Q: What surface of the target, a VOC domain-containing protein from Novosphingobium, does this 76-residue minibinder cover?

Target: MDILSGIFHHGTIVDNLEDAMADITCATGVTWSPIRAFDPLRVWTPEGGRGEAWLRVAYSRPGPIRFELVETPKGTPYDVLRTGDNSHIGVWVDNVGDALDLLCAQGWQVLIAGASPRHRYGSMAYIRRENGPVIELVGKEIAPMLEEWWG

Starting binder: SVVDLFFDLFQAAWNLLEDEDEEEDEEAIEEKHEEVRELLRILKKLAKDDSRADRMYKLVEKIYNDFLEEAEEDDD

Predicted complex (target, then binder):
Amino acid sequence: MDILSGIFHHGTIVDNLEDAMADITCATGVTWSPIRAFDPLRVWTPEGGRGEAWLRVAYSRPGPIRFELVETPKGTPYDVLRTGDNSHIGVWVDNVGDALDLLCAQGWQVLIAGASPRHRYGSMAYIRRENGPVIELVGKEIAPMLEEWWG
Amino acid sequence: SVVDLFFDLFQAAWNLLEDEDEEEDEEAIEEKHEEVRELLRILKKLAKDDSRADRMYKLVEKIYNDFLEEAEEDDD
Repeated sequence: MDILSGIFHHGTIVDNLEDAMADITCATGVTWSPIRAFDPLRVWTPEGGRGEAWLRVAYSRPGPIRFELVETPKGTPYDVLRTGDNSHIGVWVDNVGDALDLLCAQGWQVLIAGASPRHRYGSMAYIRRENGPVIELVGKEIAPMLEEWWG
Repeated sequence: SVVDLFFDLFQAAWNLLEDEDEEEDEEAIEEKHEEVRELLRILKKLAKDDSRADRMYKLVEKIYNDFLEEAEEDDD
């Protein structure tokens, strides 16, 4: 699998979404999607099973490679992503479950997914090797809907 | 908006799949099926005049139909 060919975003968990958006705009000139709230977002983790998170999210414009900023309270399953510099790289894949069959055989571990393994993790999964970066796999089937949100 | 409707429907479909594995209350499960069907009906009406809605409808319809087919196969 060529994971790098599908890179489409760098994501960061931030304390204040609007402040981070303004700072990055000041430094780079990018504009932003509308902020979308997921209240709640249903997720799955290996340690806790089904869970919920609350996110406020924006993606920079234009693409094809974007910043993603995520504001989320502590105390949810998303806390597993608060490692290193709170960042991840997002990658399009044709099918999350199929990609994970290959990547888990290579030692990648699932941190969070959109659904349980029985349902092939849904349309996204955050993964990591022991001391490597956090990667978010996103199924291409939802790309048209995300791009409609992003503008 | 169509985007808001999509995210509601997409999440409802995945919640149904996850909850059906654990929920024993047949009435509660049927209510979730009806929620998905109602949202699909709404999106289908929009799809007649909106290609974005049409793409969204087809995605979620496929997820839901695949689930129904899997459930029928497992009942053997």

A: It covers a patch of strands, loops and helix, where hydrophobic side chains lie among arginines and glutamates. The binder's first helix makes most of the contacts, helped by its third. All structures and binding outcomes here are predicted, not measured.

Q: The starting design is the baseline until a round improves on it. Do F7->L and D21->Y together make it a weaker binder?

A: Yes, far weaker in the prediction. In the first helix, binder F7 rests against target R36, F38 and L146, while binder D21 hydrogen-bonds to target H119. The variant has no reliable placement, so neither substitution can be singled out.

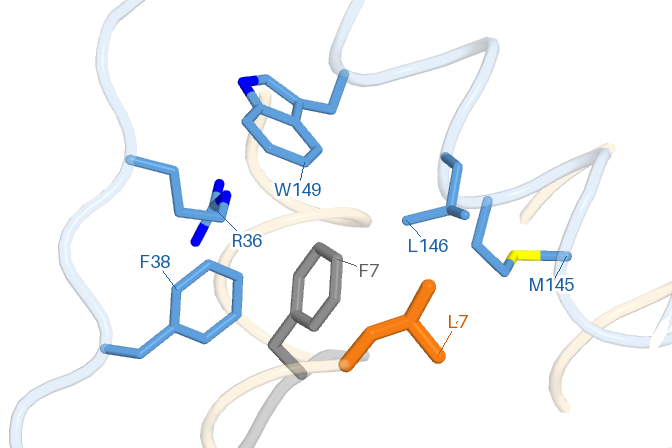
F7->L, overlaid on the baseline pose near target R36, F38 and L146, with the old side chain gray, the new one orange and target residues blue. Throughout, dashed lines are the polar contacts of just the one model drawn; the text goes by what most predictions agree on, which may be fewer bonds.

Q: Suppose I introduce F7->V alone. What happens to binding?

A: Predicted binding decreases. Valine is much shorter than phenylalanine and may leave a gap beside target R36, F38 and L146 in this design, though the pose is too uncertain to confirm that.

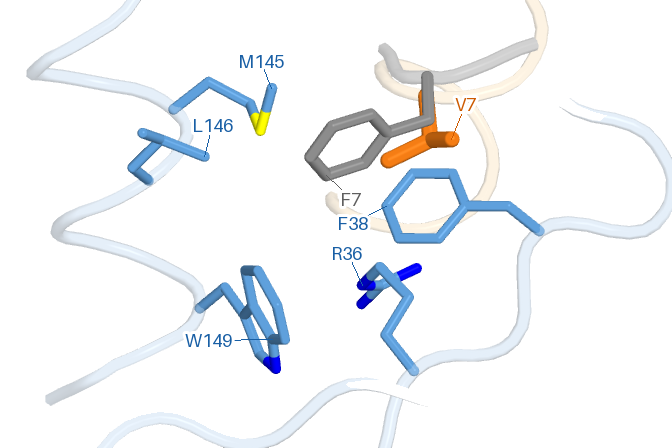
F7->V beside target R36, F38, M145, L146 and W149.

Q: Is F7->Y with E22->R favourable or unfavourable for binding?

A: Unfavourable, as modelled. Tyrosine adds a hydroxyl to a packed ring, and arginine reverses the charge of binder E22, which forms a salt bridge with target R50. Repulsion is plausible, but no dependable pose emerges, and either substitution could be responsible.

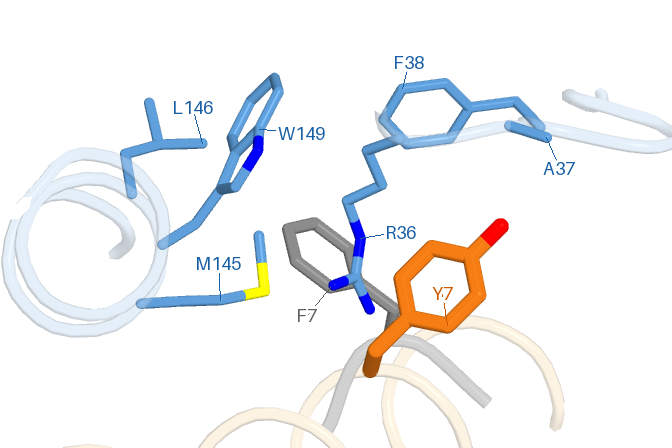
F7->Y among target R36, A37, F38, M145, L146 and W149.

Q: Does a variant with V3->A and D21->L bind less or more avidly than the baseline?

A: Less avidly, by prediction. Binder V3 sits against target E148 and W149, where alanine offers less surface, and leucine cannot reproduce the hydrogen bond from binder D21 to target H119. Either loss may matter, but the new contacts are unclear.

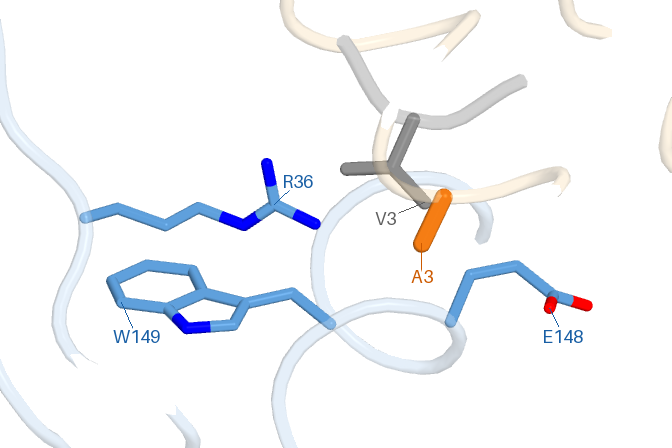
V3->A next to target R36, E148 and W149.

Q: Do N15->Y and M56->W weaken the binder?

A: Yes, it is predicted to be weaker. Binder N15 lies against target R42, and binder M56, in the third helix, against target M145 and E148. Large rings might crowd these sites, although that remains a guess without a trustworthy pose.

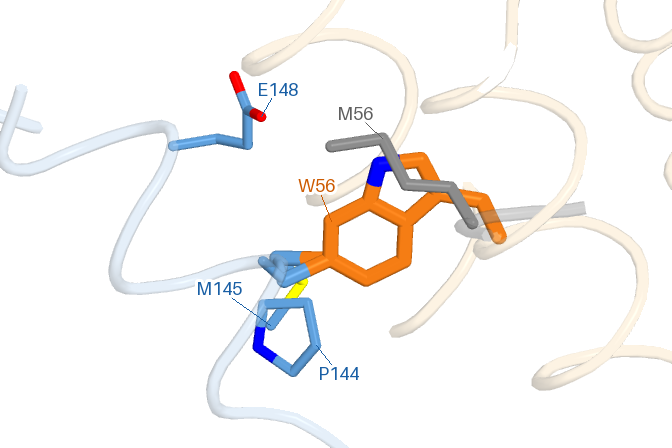
M56->W facing target P144, M145 and E148.

Q: What happens to binding if I introduce L17->I?

A: Predicted binding increases greatly, and this becomes the baseline. Binder L17, in the first helix, leans on the target's loop residue H119 and hydrogen-bonds to it through the backbone. Isoleucine keeps only the packing. Elsewhere, binder L59 gains contact with target M145, while binder Q11, E18 and D21 lose contacts with target R42, R50 and H119, respectively. Branching nearer the backbone may seat the helix differently, but the contacts do not explain so large a gain.

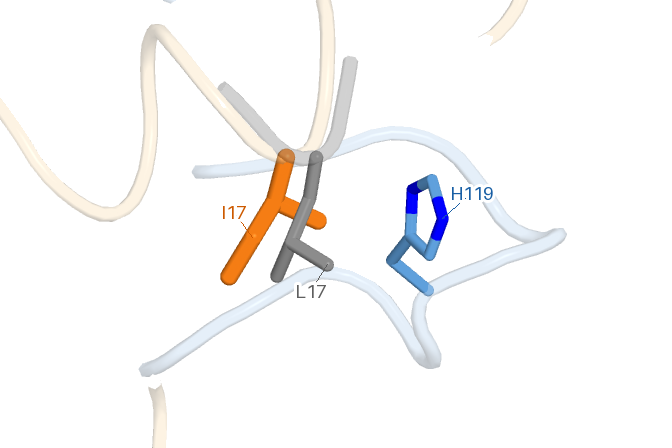
L17->I beside target H119.

Q: With I17 carried forward, state whether F6->N is favourable or unfavourable.

A: Strongly unfavourable in the prediction. Binder F6 presses against target M145, which the small, polar asparagine hardly reaches. Binder F7 and F10 pick up contact with that methionine as binder L59 loses it. Aromatic rings pair well with methionine, and the neighbours apparently cannot replace this one.

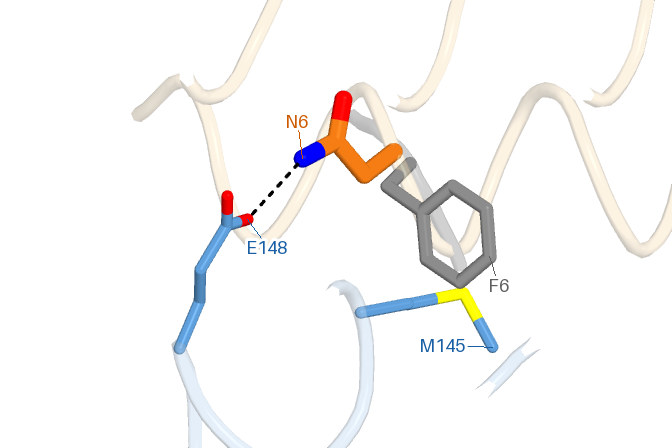
F6->N near target M145 and E148.

Q: Does the variant with F10->Y and E70->Q bind less or more avidly?

A: About equally avidly, as computed, so the baseline stays. Tyrosine preserves the packing of binder F10 on target I142 and adds a hydrogen bond to target S123. In the third helix, binder E70 only grazes target H119, and glutamine makes no lasting contact. The new bond may simply repay the cost of taking a hydroxyl out of water.

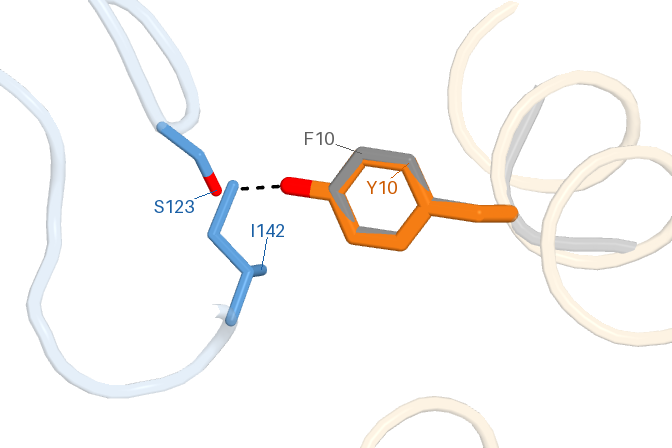
F10->Y with target S123 and I142.

Q: Does R52->N make it a weaker binder?

A: No, predicted binding is essentially unchanged, and R52 is retained. This third-helix arginine packs against target E148 and forms a salt bridge with it. Asparagine makes a hydrogen bond instead, while binder L59 loses touch with target I142. A neutral polar partner seems sufficient here.

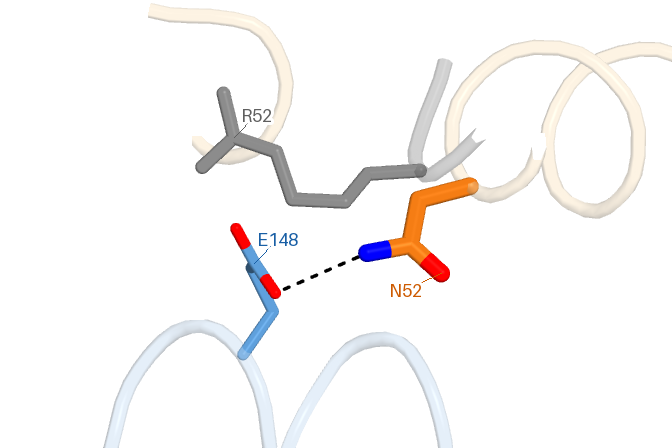
R52->N opposite target E148.

Q: Suppose I introduce E18->F and R52->K. What happens?

A: Binding is predicted to fall sharply. Binder E18 nestles against target A115 and S116, hydrogen-bonding to H119 and to both the backbone and side chain of S116. Phenylalanine touches target R42, V43, R50, G114 and A115, but its ring cannot make those bonds. Lysine keeps the salt bridge to target E148, so position 18 is the likelier cause, though it is not isolated. New hydrogen bonds from binder D21 and E70 to target H119 do not compensate.

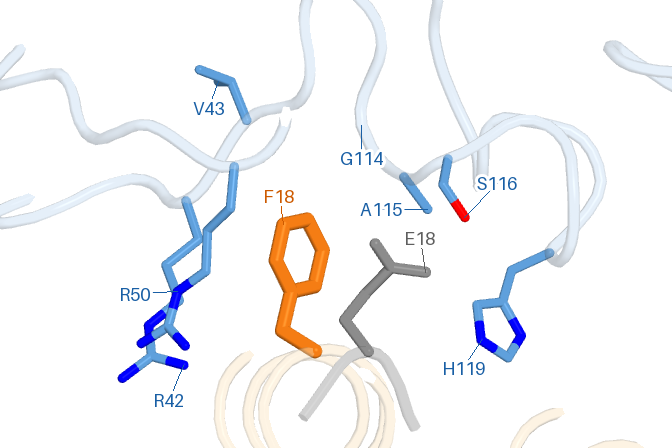
E18->F amid target R42, V43, R50, G114, A115, S116 and H119.

Q: Is F7->V with D50->N favourable or unfavourable?

A: Favourable, by prediction, and both join I17 in the baseline. Binder F7 spans target R36, F38, L146 and W149, whereas valine reaches only F38. In a binder loop, D50 has no stable contact, but N50 hydrogen-bonds to target E148. Binder V3 gains target R36 and M145, binder Q11 gains target L41, and binder L59 loses target I142 and M145.

Removing a negative charge near a glutamate may help, and the smaller valine may let its neighbours settle closer. Yet F7->V alone hurts the starting design, so its effect may depend on I17 or N50, and neither new substitution can take sole credit.

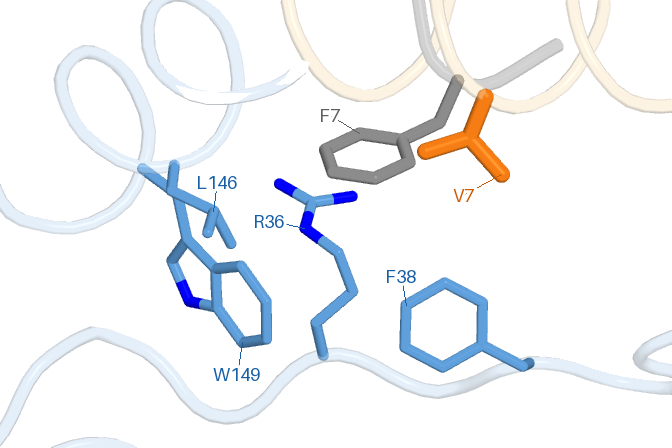
F7->V alongside target R36, F38, L146 and W149.

Q: Does the V3->L variant bind less or more avidly than this new baseline?

A: Far less avidly, as modelled. Binder V3 fits among target R36, M145, E148 and W149, and leucine keeps all but E148. Binder V7 also loses target F38, and binder Q11 loses target L41 and its bond to the R42 backbone, although binder R55 gains a salt bridge to target E147. The longer side chain probably nudges the first helix away from the strands.

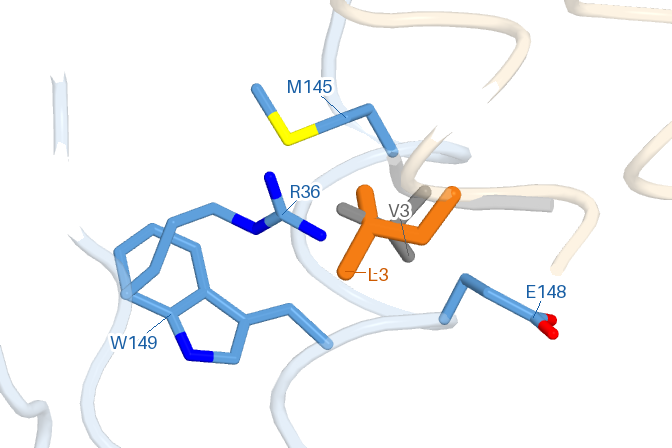
V3->L among target R36, M145, E148 and W149.

Q: Does V3->L paired with D21->S weaken binding?

A: Yes, predicted binding is much weaker. Besides enlarging position 3, this removes the charge of binder D21, which now forms a salt bridge with target R118. The variant cannot be placed with confidence, and both substitutions may contribute.

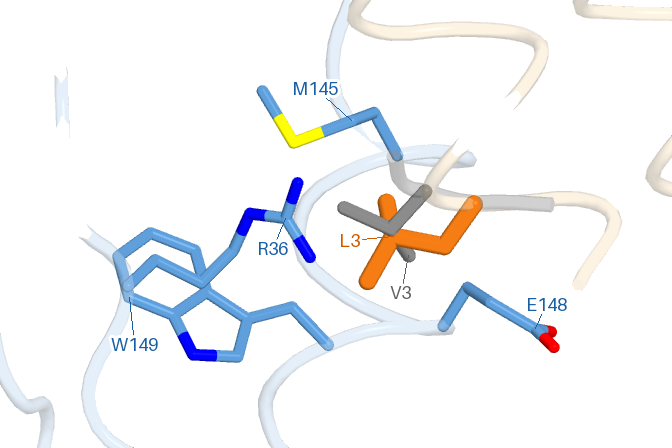
V3->L shown with target R36, M145, E148 and W149.

Q: What happens to binding with D4->L?

A: It is expected to drop steeply. Binder D4, near the start of the first helix, forms a salt bridge with R36 on a target strand, which leucine cannot do. No convincing pose remains, suggesting that the charge pair helps anchor this end of the helix.

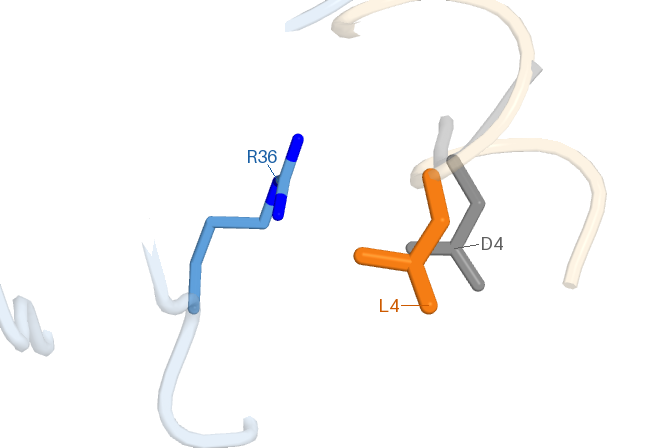
D4->L beside target R36.

Q: State whether E26->P is favourable or unfavourable.

A: Neither; it looks neutral in the prediction and is not kept. Position 26 lies in the binder's second helix, where neither residue contacts the target consistently. Proline often disrupts helices, but any local disturbance seems to spare the interface.

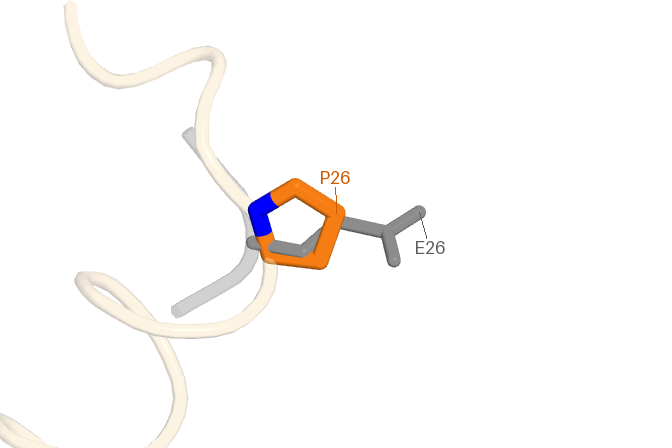
E26->P, with no target residue near enough to be drawn.

Q: With D21->S and R55->K, does the binder hold on less or more avidly?

A: Much less avidly, as computed. Serine gives up the charge that pairs with target R118, and lysine replaces a third-helix arginine resting on target P144. The pose is uncertain, so this round cannot separate their effects.

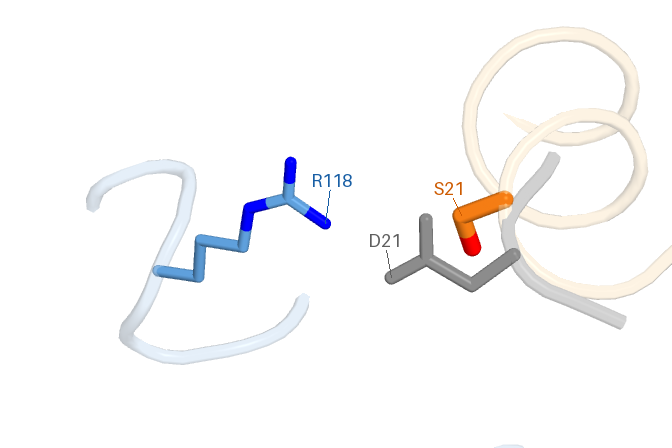
D21->S near target R118, with the variant superimposed on the baseline pose.

Q: Does D21->S by itself make a weaker binder?

A: Yes, a far weaker one by prediction. Serine only brushes target R118, where aspartate forms a salt bridge, and binder N15 and E18 both lose contact with target R50. The charge pair probably steadies this stretch of helix, and its loss could suffice to explain both paired rounds containing D21->S.

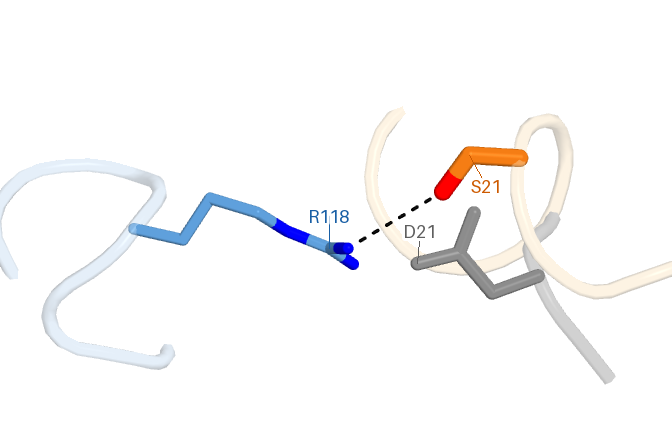
D21->S next to target R118.

Q: And if I introduce F10->N, what happens?

A: Predicted binding decreases. Binder F10 lies on target I142, while asparagine finds no steady partner. Binder Q11, W14 and N15 also lose contacts with target L41, G122 and R50, respectively. Since tyrosine is tolerated in an earlier round, the likely problem is losing the ring's bulk.

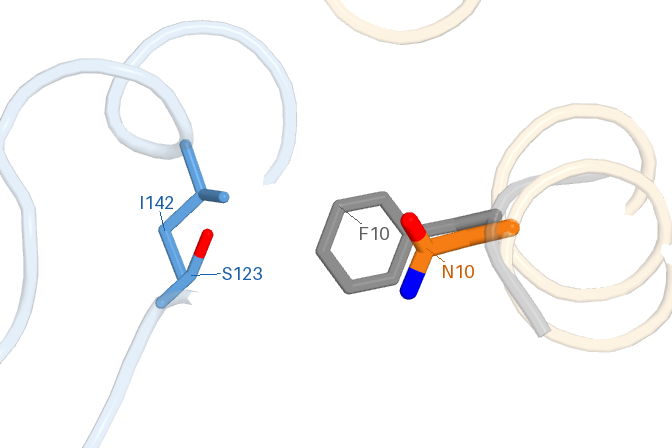
F10->N near target S123 and I142.

Q: Which design comes out best overall?

A: The one carrying L17->I, F7->V and D50->N. It is predicted to bind far better than the start, with a confidently modelled interface.

Final binder: SVVDLFVDLFQAAWNLIEDEDEEEDEEAIEEKHEEVRELLRILKKLAKDNSRADRMYKLVEKIYNDFLEEAEEDDD

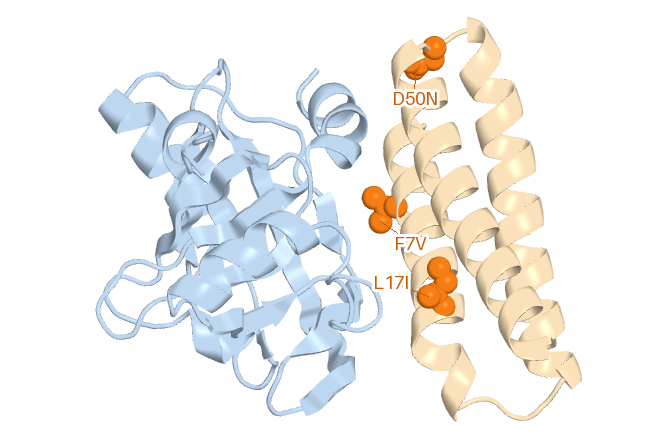
The final complex, with the target pale blue, the binder pale orange and the side chains from F7->V, L17->I and D50->N as orange spheres.

Q: What does this target want from a binder?

A: The predictions favour a first helix that sets acidic side chains against the target's arginines: binder D4 with target R36, binder D21 with target R118 and, though never varied, binder D19 with target R42 and R50. Binder E18 adds hydrogen bonds to target S116 and H119.

They also favour hydrophobic side chains of particular shapes: a compact valine at binder position 3, aromatic rings at 6 and 10 against target M145 and I142, and isoleucine at 17 against target H119, the only gain traced to a single substitution. Binder V7 is supported only alongside I17 and N50. Target E148 accepts neutral hydrogen-bonding partners at binder positions 50 and 52, while binder M56 and L59 rest along the same target helix.

The predictions argue against removing the charge at binder position 4 or 21, enlarging 3 to leucine, trading the ring at 6 or 10 for a small polar group and, less certainly, putting a ring at 18.